# A minibinder against a Nitrosopumilus output domain-containing protein

A phenylalanine at the end of a helix marks the binding site on the Nitrosopumilus output domain-containing protein of a Thermoprotei archaeon. Around it lies a mostly helical, hydrophobic surface with a polar rim, against which an 82-residue minibinder sets three helices.

Target sequence: MGLPTRARLVKEAVDEALSLFGPSVREVVYYHCEVKFGVKREEVVFRLGELMSCLEEIFSEASKVVERQILDRLSVKLKVDLKGRGLRELAEGLEELLASL

Starting binder: NDEEAIEALSGLSKEEKILLYKGMKSFKKKLISEAEARELYLEENEDEEEGEDEDEDEEEEKKLRIFIRLLREFIELIRKLI

Predicted complex (target, then binder):
Amino acid sequence: MGLPTRARLVKEAVDEALSLFGPSVREVVYYHCEVKFGVKREEVVFRLGELMSCLEEIFSEASKVVERQILDRLSVKLKVDLKGRGLRELAEGLEELLASL
Amino acid sequence: NDEEAIEALSGLSKEEKILLYKGMKSFKKKLISEAEARELYLEENEDEEEGEDEDEDEEEEKKLRIFIRLLREFIELIRKLI
Repeated sequence: MGLPTRARLVKEAVDEALSLFGPSVREVVYYHCEVKFGVKREEVVFRLGELMSCLEEIFSEASKVVERQILDRLSVKLKVDLKGRGLRELAEGLEELLASL
Repeated sequence: NDEEAIEALSGLSKEEKILLYKGMKSFKKKLISEAEARELYLEENEDEEEGEDEDEDEEEEKKLRIFIRLLREFIELIRKLI
């Protein structure tokens, strides 16, 4: 599984998690991230820390629920155990995650 | 689609649904306040806004109104599932 393939799977996990509550919530999240944090939709896969900050502003304490939805899907798609890790922790090791299993 | 959203929401605990409900209501209020402020500005500056930035302001107001409507529907869905 190459680097572009893994980045695509991360993007899919984020899109799917945000879409579970309808496309409206997904579009609001992406709009807010771009306007407030300068994170373009295609950049989200590389800037998960900023994505987490955006979720916290939108969802407050419920951001943890959304974070868990993303992590659950990512764990399945990448076949990696992400138990006990958050999006910010993943962002710190993101380059290594995207490059290998 | 509504079936996937219902399934996802049904998988949350009651406490998690309540947190999501409150967070989404708070964010919707922020967007409503932004839309109301923009509407008031446009009404007070109707003649000044024509011809220059009118299209851009109208597109952003339409987007905010769409988001508010869709958030309202999502919030009601959460309430029904609590």

That phenylalanine, target Phe21, initially touches the binder's Ala5, Ala8, Leu9, Leu20 and Phe74. The binder's second helix also covers target Ile58, Phe59, Ala62 and Val65, while its third runs past target Ser24, Val28 and Tyr31.

All structures and binding effects described here are computed, not measured. Each mutant is made from, and compared with, the current lead, meaning the best design up to that point. Residues belong to the binder unless marked as the target's.

## The surroundings of target Phe21 and Tyr31

All told, the Leu12Trp + Met24Tyr mutant is predicted to bind far more weakly than the starting design. Leu12, in the loop after the first helix, originally rests on target Val65, and Met24, in the second helix, on target Ile58 and Phe59. The mutant cannot be placed reliably on the target. Either larger ring might crowd the interface, but their effects cannot be separated.

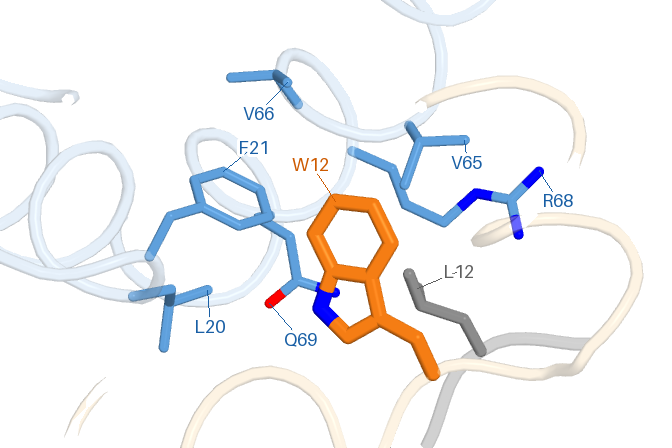
Leu12Trp near target Phe21, Val65 and Gln69, with the old side chain gray, the new one orange and target residues blue. Dashes in these pictures mark polar contacts in a single prediction; a bond that most other predictions lack is treated as absent in the text.

Set against the current lead, Ala5Val + Lys63Arg comes out far better in predicted binding, and both swaps are kept. Position 5 in the first helix still touches target Phe21, and position 63 in the third still lies against target Tyr31. Elsewhere, Glu34 gains a salt bridge to target Lys36 and Phe67 leaves target Glu27. Valine offers more nonpolar surface and arginine can stack on aromatic rings, so either may fit its existing partner better.

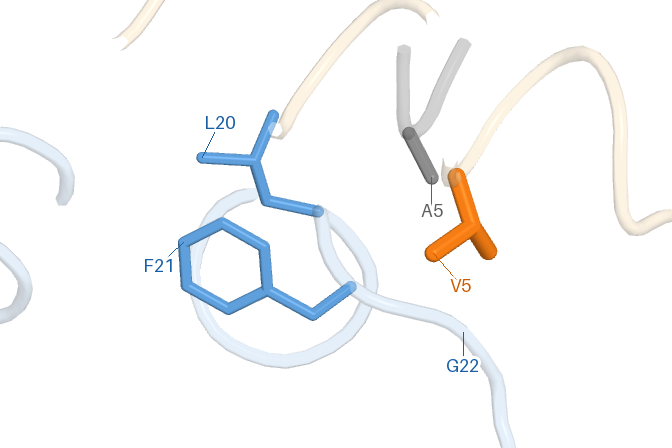
Ala5Val beside target Leu20, Phe21 and Gly22.

Glu60Tyr seems to hurt modelled binding and is dropped. This third-helix position trades a hydrogen bond to target Tyr31 for a hydrogen bond and packing with target Lys36, while Val5 loses target Phe21. The new contacts at the rim apparently do not repay those given up.

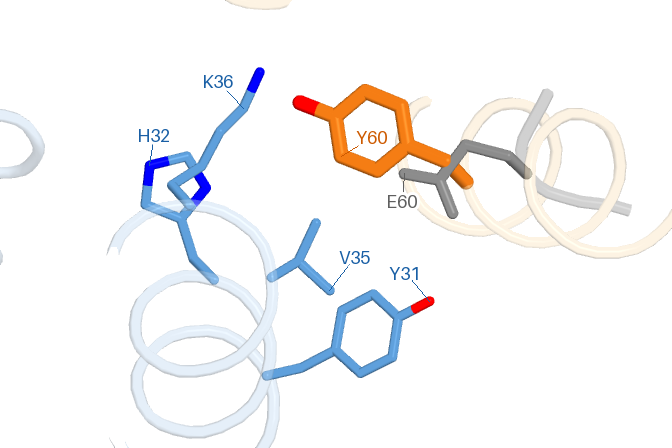
Glu60Tyr with target Tyr31, His32 and Lys36.

On evaluation, Glu4Leu + Ala8Pro + Phe27Asn + Phe74Met is expected to bind far more weakly than the current lead. Before the swaps, Glu4 grazes target Leu20 and Ala8 rests on it, Phe27 meets target His32 and Ile58, and Phe74 meets target Phe21 and Val25. No dependable complex emerges afterwards. Proline may disrupt the first helix, and the loss of two aromatic rings could also contribute.

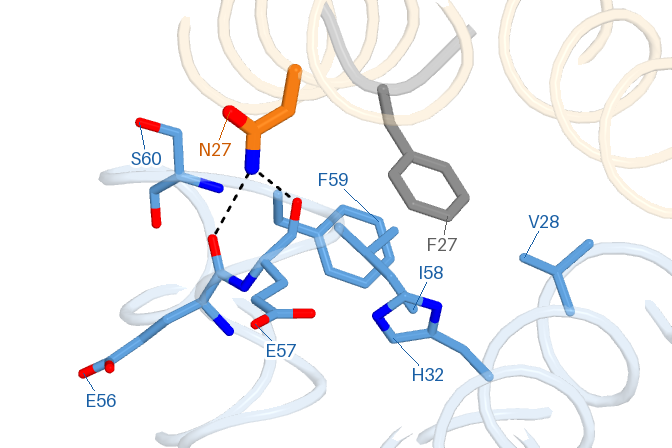
Phe27Asn among target Val28, His32 and Ile58.

## The loop and the hydrophobic centre

When Leu12Phe is compared with the current lead, its predicted binding is judged far better, and it becomes the new lead. Leucine at this stage touches target Phe21, whereas phenylalanine keeps that contact and also reaches target Val65 and Gln69. The gain belongs to this single swap, probably because a flat ring can span two target helices. The earlier tryptophan may have been too large, or may have been undone by the accompanying Met24Tyr.

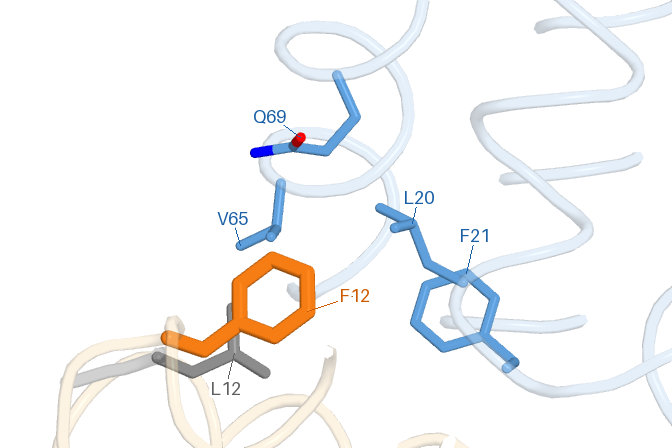
Leu12Phe with target Phe21, Val65 and Gln69.

The binder is altered by Leu20Glu + Met24Gly + Lys30Glu + Leu70Phe, and its predicted grip is greatly loosened. In the current lead, Leu20 and Met24 together cover target Phe21, Ile58, Phe59 and Ala62, Lys30 lies near target Glu57, and Leu70 touches target Ser24. The mutant has no trustworthy bound arrangement. Plausible causes include a buried charge at 20, lost packing at 24 and repulsion between Glu30 and target Glu57.

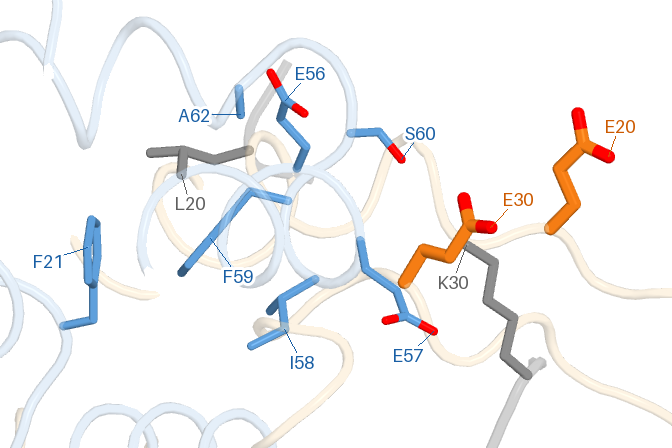
Leu20Glu and Lys30Glu laid onto the earlier design's pose, near target Phe21, Glu57 and Phe59.

Overall, the Gly23Ile mutant is predicted to bind far more weakly. Gly23, in the second helix, only skims target Ile58, Phe59 and Ser60, yet with isoleucine the binder finds no convincing placement. The helix probably passes too close to the target here to admit a branched side chain.

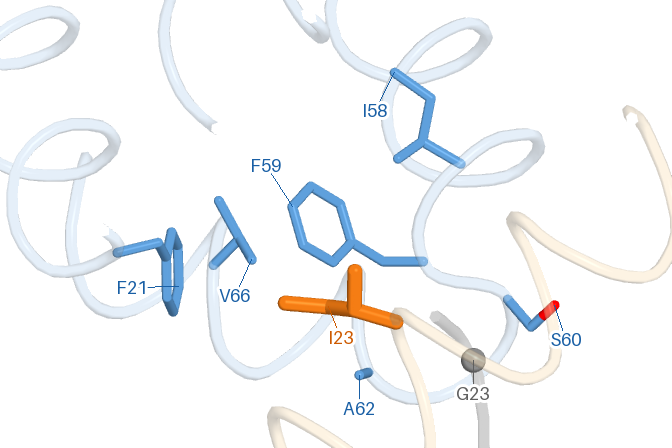
Gly23Ile laid onto the earlier design's pose, beside target Ile58, Phe59 and Ser60.

Relative to the current lead, Ala8Asn + Leu20Phe + Phe67Asp + Arg79Lys gives better computed binding, and all four swaps are carried forward. Asn8 stays against target Leu20 and adds a hydrogen bond to its backbone. Phe20 keeps the leucine's contacts with target Phe21, Phe59 and Ala62 and extends to target Val65 and Val66. Asp67 retains target Val28, gives up target Tyr31 and hydrogen-bonds to target His32. Position 79 makes no lasting contact in either form.

Further off, Phe27 and Lys30 now touch target Glu57, the lysine also forming a salt bridge, while Phe12 leaves target Phe21 and both Glu60 and Arg63 lose hydrogen bonds to target Tyr31. Fuller central packing and new polar bonds could each explain the gain, so no single swap earns the credit.

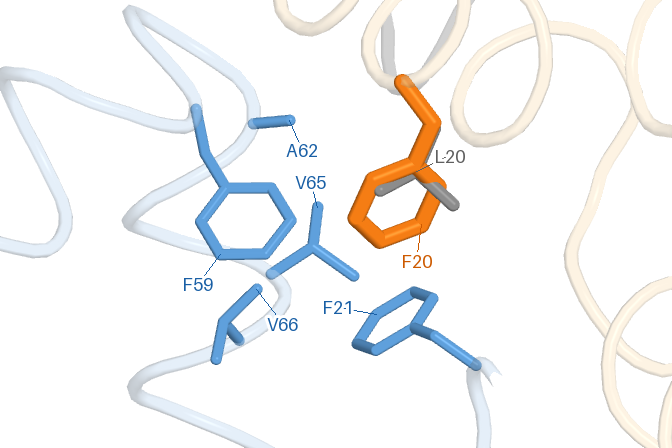
Leu20Phe among target Phe21, Phe59, Ala62, Val65 and Val66.

Phe12Gln appears to hurt predicted binding severely. Where the ring lies on target Val65 and Gln69, glutamine only brushes the surface. Val5 also loses target Phe21, Asn8 its hydrogen bond to the target backbone, and Lys30 its packing on target Glu57. A flexible polar amide seems a poor cover for this largely nonpolar patch.

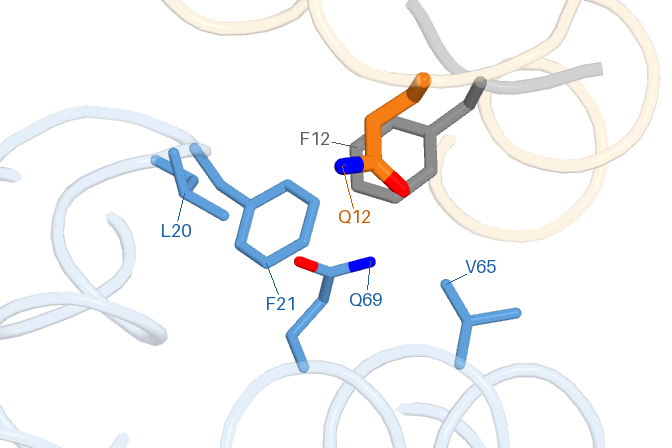
Phe12Gln near target Phe21, Val65 and Gln69.

## Along the second and third helices

Once evaluated, Leu19Ala is expected to bind about as strongly as the current lead, which stays in place. Leucine touches target Glu61 and Ala62, and alanine only the latter. The contact with the glutamate therefore seems to contribute little.

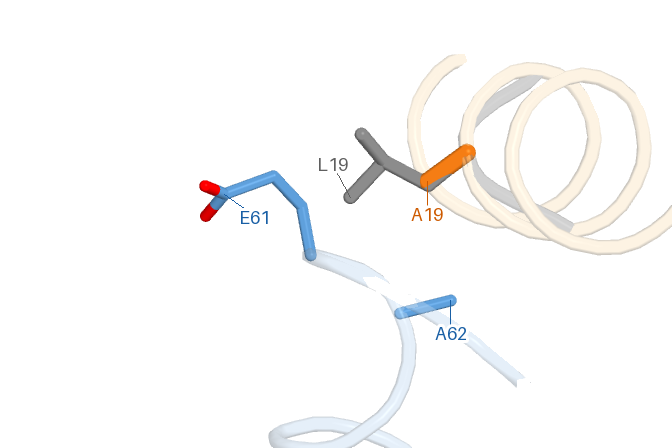
Leu19Ala beside target Glu61 and Ala62.

Weighed against the current lead, Glu60Arg + Phe74Ile is judged worse in modelled binding. Position 60 hardly reaches target Tyr31 with either side chain, and Ile74 keeps the ring's partners, target Phe21 and Val25. Nearby packing shifts: Met24 and Ile78 gain target Phe21, but Met24, Lys30 and Leu70 lose their packing on target Ile58, Glu57 and Val28, respectively. The smaller residue at 74 may let the helices settle differently, although the charge reversal at 60 cannot be excluded.

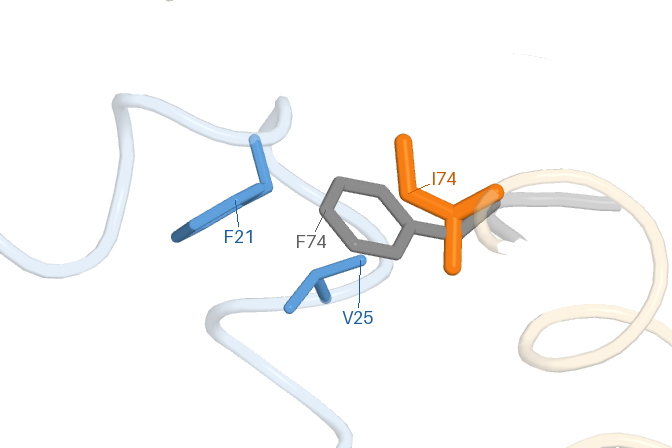
Phe74Ile with target Phe21 and Val25.

With Asn8His + Phe20Asp + Phe27Ala + Leu31Gln, the binder's computed hold is much loosened. The original residues contact target Leu20 from position 8, the hydrophobic centre from 20, and target His32 from both 27 and 31. No reliable complex remains for comparison. A carboxylate in place of Phe20 is likely to be costly to bury, and alanine at 27 would leave a gap.

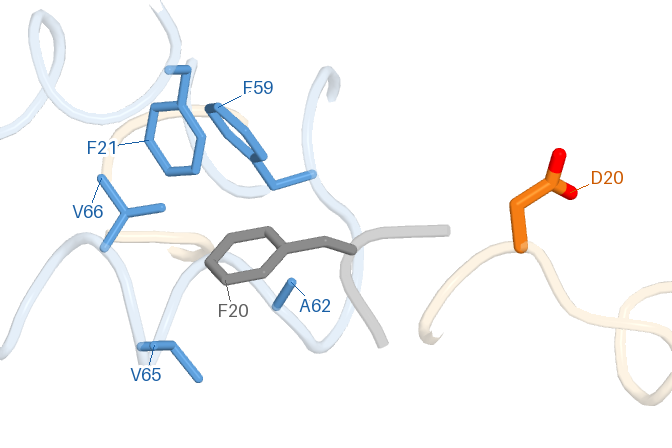
Phe20Asp laid onto the earlier design's pose, among target Phe21, Phe59 and Val66.

On balance, the Met24Val mutant is predicted to bind much like the current lead and is not adopted. Valine keeps target Phe59 but loses target Ile58. Meanwhile Phe12 regains target Phe21, and Lys30 loses its packing and backbone hydrogen bond with target Glu57. A shorter hydrophobic side chain appears sufficient here.

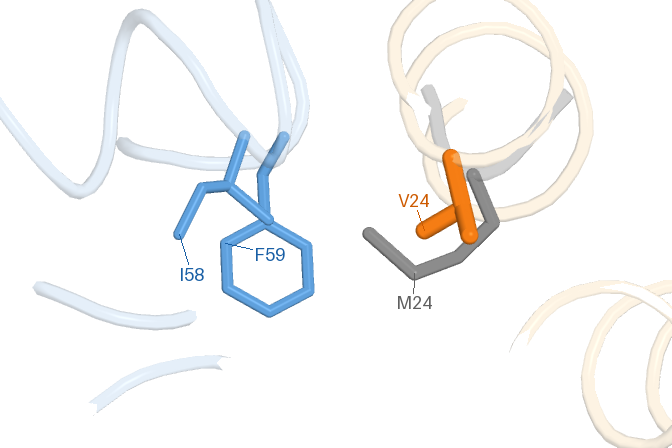
Met24Val beside target Ile58 and Phe59.

Against the current lead, Leu70Ile comes out roughly equivalent in predicted binding, and leucine stays. Isoleucine adds target Val25 to the existing contacts with target Ser24 and Val28, while neighbouring Leu71 loses target Val28. The isomer seems simply to redistribute the packing.

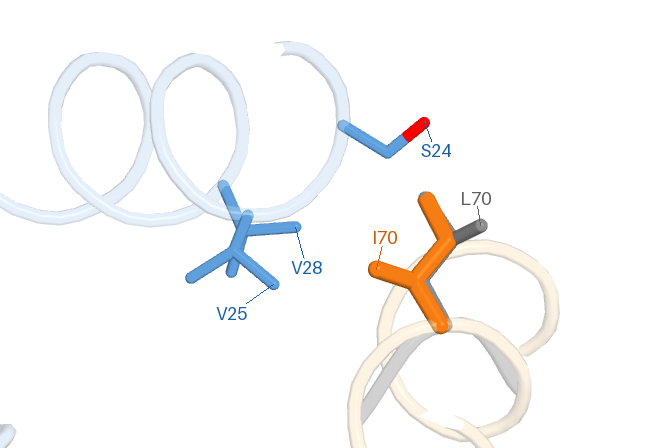
Leu70Ile with target Ser24, Val25 and Val28.

Glu16Arg + Gly23Gln + Phe27Met + Leu64Ile looks very harmful to modelled binding. The binder sits differently: position 16 leaves target Val65, Gln23 hydrogen-bonds to the backbone of target Ser24 and Val25, and position 27 moves from target His32, Glu57 and Ile58 to target Phe21 and Gln69. Position 64 loses its faint contact with target His32. The displacement fits a lack of room at 23, though three other swaps accompany it.

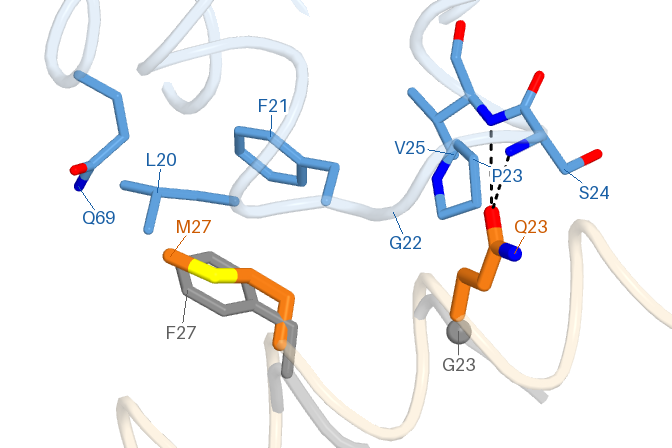
Phe27Met and Gly23Gln near target Phe21, Ser24, Val25 and Gln69, with the old binder laid onto the new pose.

## The polar rim

Evaluation of Lys14Tyr + Leu19Ala predicts binding about as strong as the current lead's, and neither swap is kept. Position 14 has no persistent target partner before or after. Ala19 again keeps target Ala62 and loses target Glu61, supporting the view that the longer side chain is dispensable.

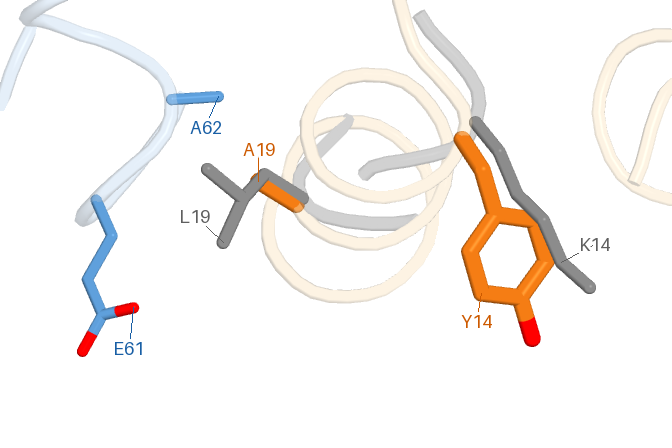
Leu19Ala and Lys14Tyr, shown with target Glu61 and Ala62.

Compared with the current lead, Lys30Phe + Glu34Asp + Arg63Tyr + Leu70Met is judged far worse in computed binding. Phe30 forfeits the lysine's salt bridge, hydrogen bond and packing with target Glu57, and merely grazes target His32. Asp34 preserves the salt bridge to target Lys36. Tyr63 stays on target Tyr31 but lacks arginine's bond to the backbone of target Glu27, and Met70 keeps target Ser24 while losing target Val28. Losing polar anchors on two helices is a plausible cause.

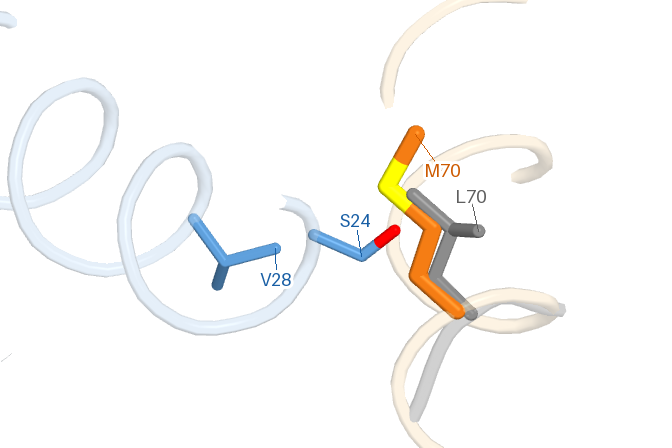
Leu70Met beside target Ser24 and Val28.

The binder is changed by Leu19Ser + Leu31Phe + Arg63Gln + Phe74Leu, and its predicted grip slackens greatly. Phe31 still meets target His32, but Ser19 scarcely reaches target Glu61 and Ala62, Gln63 loses target Glu27 and Tyr31, and Leu74 all but withdraws from target Phe21 and Val25. Since position 19 tolerates alanine, the losses at 63 and 74 are the likelier causes, though serine's polarity may matter too.

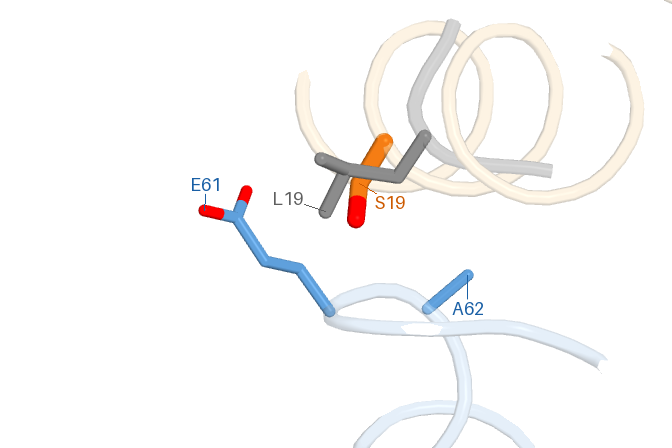
Leu19Ser beside target Glu61 and Ala62.

## The interface as a whole

The best design carries Ala5Val + Ala8Asn + Leu12Phe + Leu20Phe + Lys63Arg + Phe67Asp + Arg79Lys. It is predicted to bind far better than the starting design, with a confidently modelled interface.

Final binder: NDEEVIENLSGFSKEEKILFYKGMKSFKKKLISEAEARELYLEENEDEEEGEDEDEDEEEEKRLRIDIRLLREFIELIKKLI

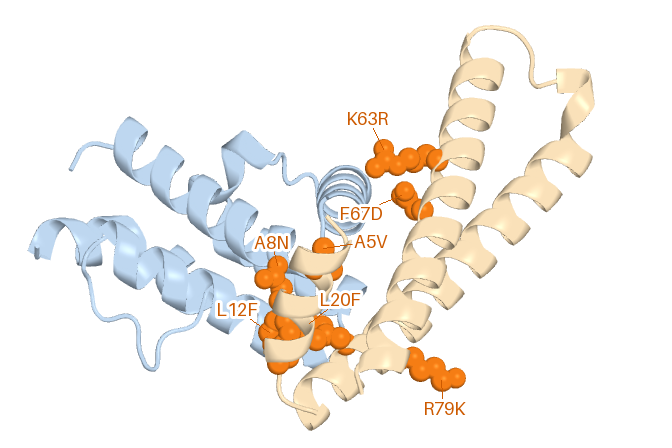
The final complex, with the target pale blue, the binder pale orange and side chains that differ from the start as orange spheres.

The predictions favor a hydrophobic centre in which Val5, Leu9, Phe20 and Phe74 surround target Phe21, while Phe12 covers target Val65 and Gln69 and Phe27 meets target His32 and Ile58. Single swaps most clearly support phenylalanine at 12 and glycine at 23, whereas the case for the other rings rests on combined mutants. Positions 19, 24 and 70 are more forgiving, accepting alanine, valine and isoleucine, respectively.

At the rim, the favored design uses matched polar partners: Lys30 with target Glu57, Glu34 with target Lys36, Asp67 with target His32, Asn8 with the backbone of target Leu20, and Arg63 with the ring of target Tyr31 and the backbone of target Glu27. The predictions disfavor bulk at 23, glutamine at 12 and tyrosine at 60. Less directly, they argue against acidic residues at 20, proline in the first helix, removing the rings at 27 and 74, and giving up the basic side chains at 30 and 63.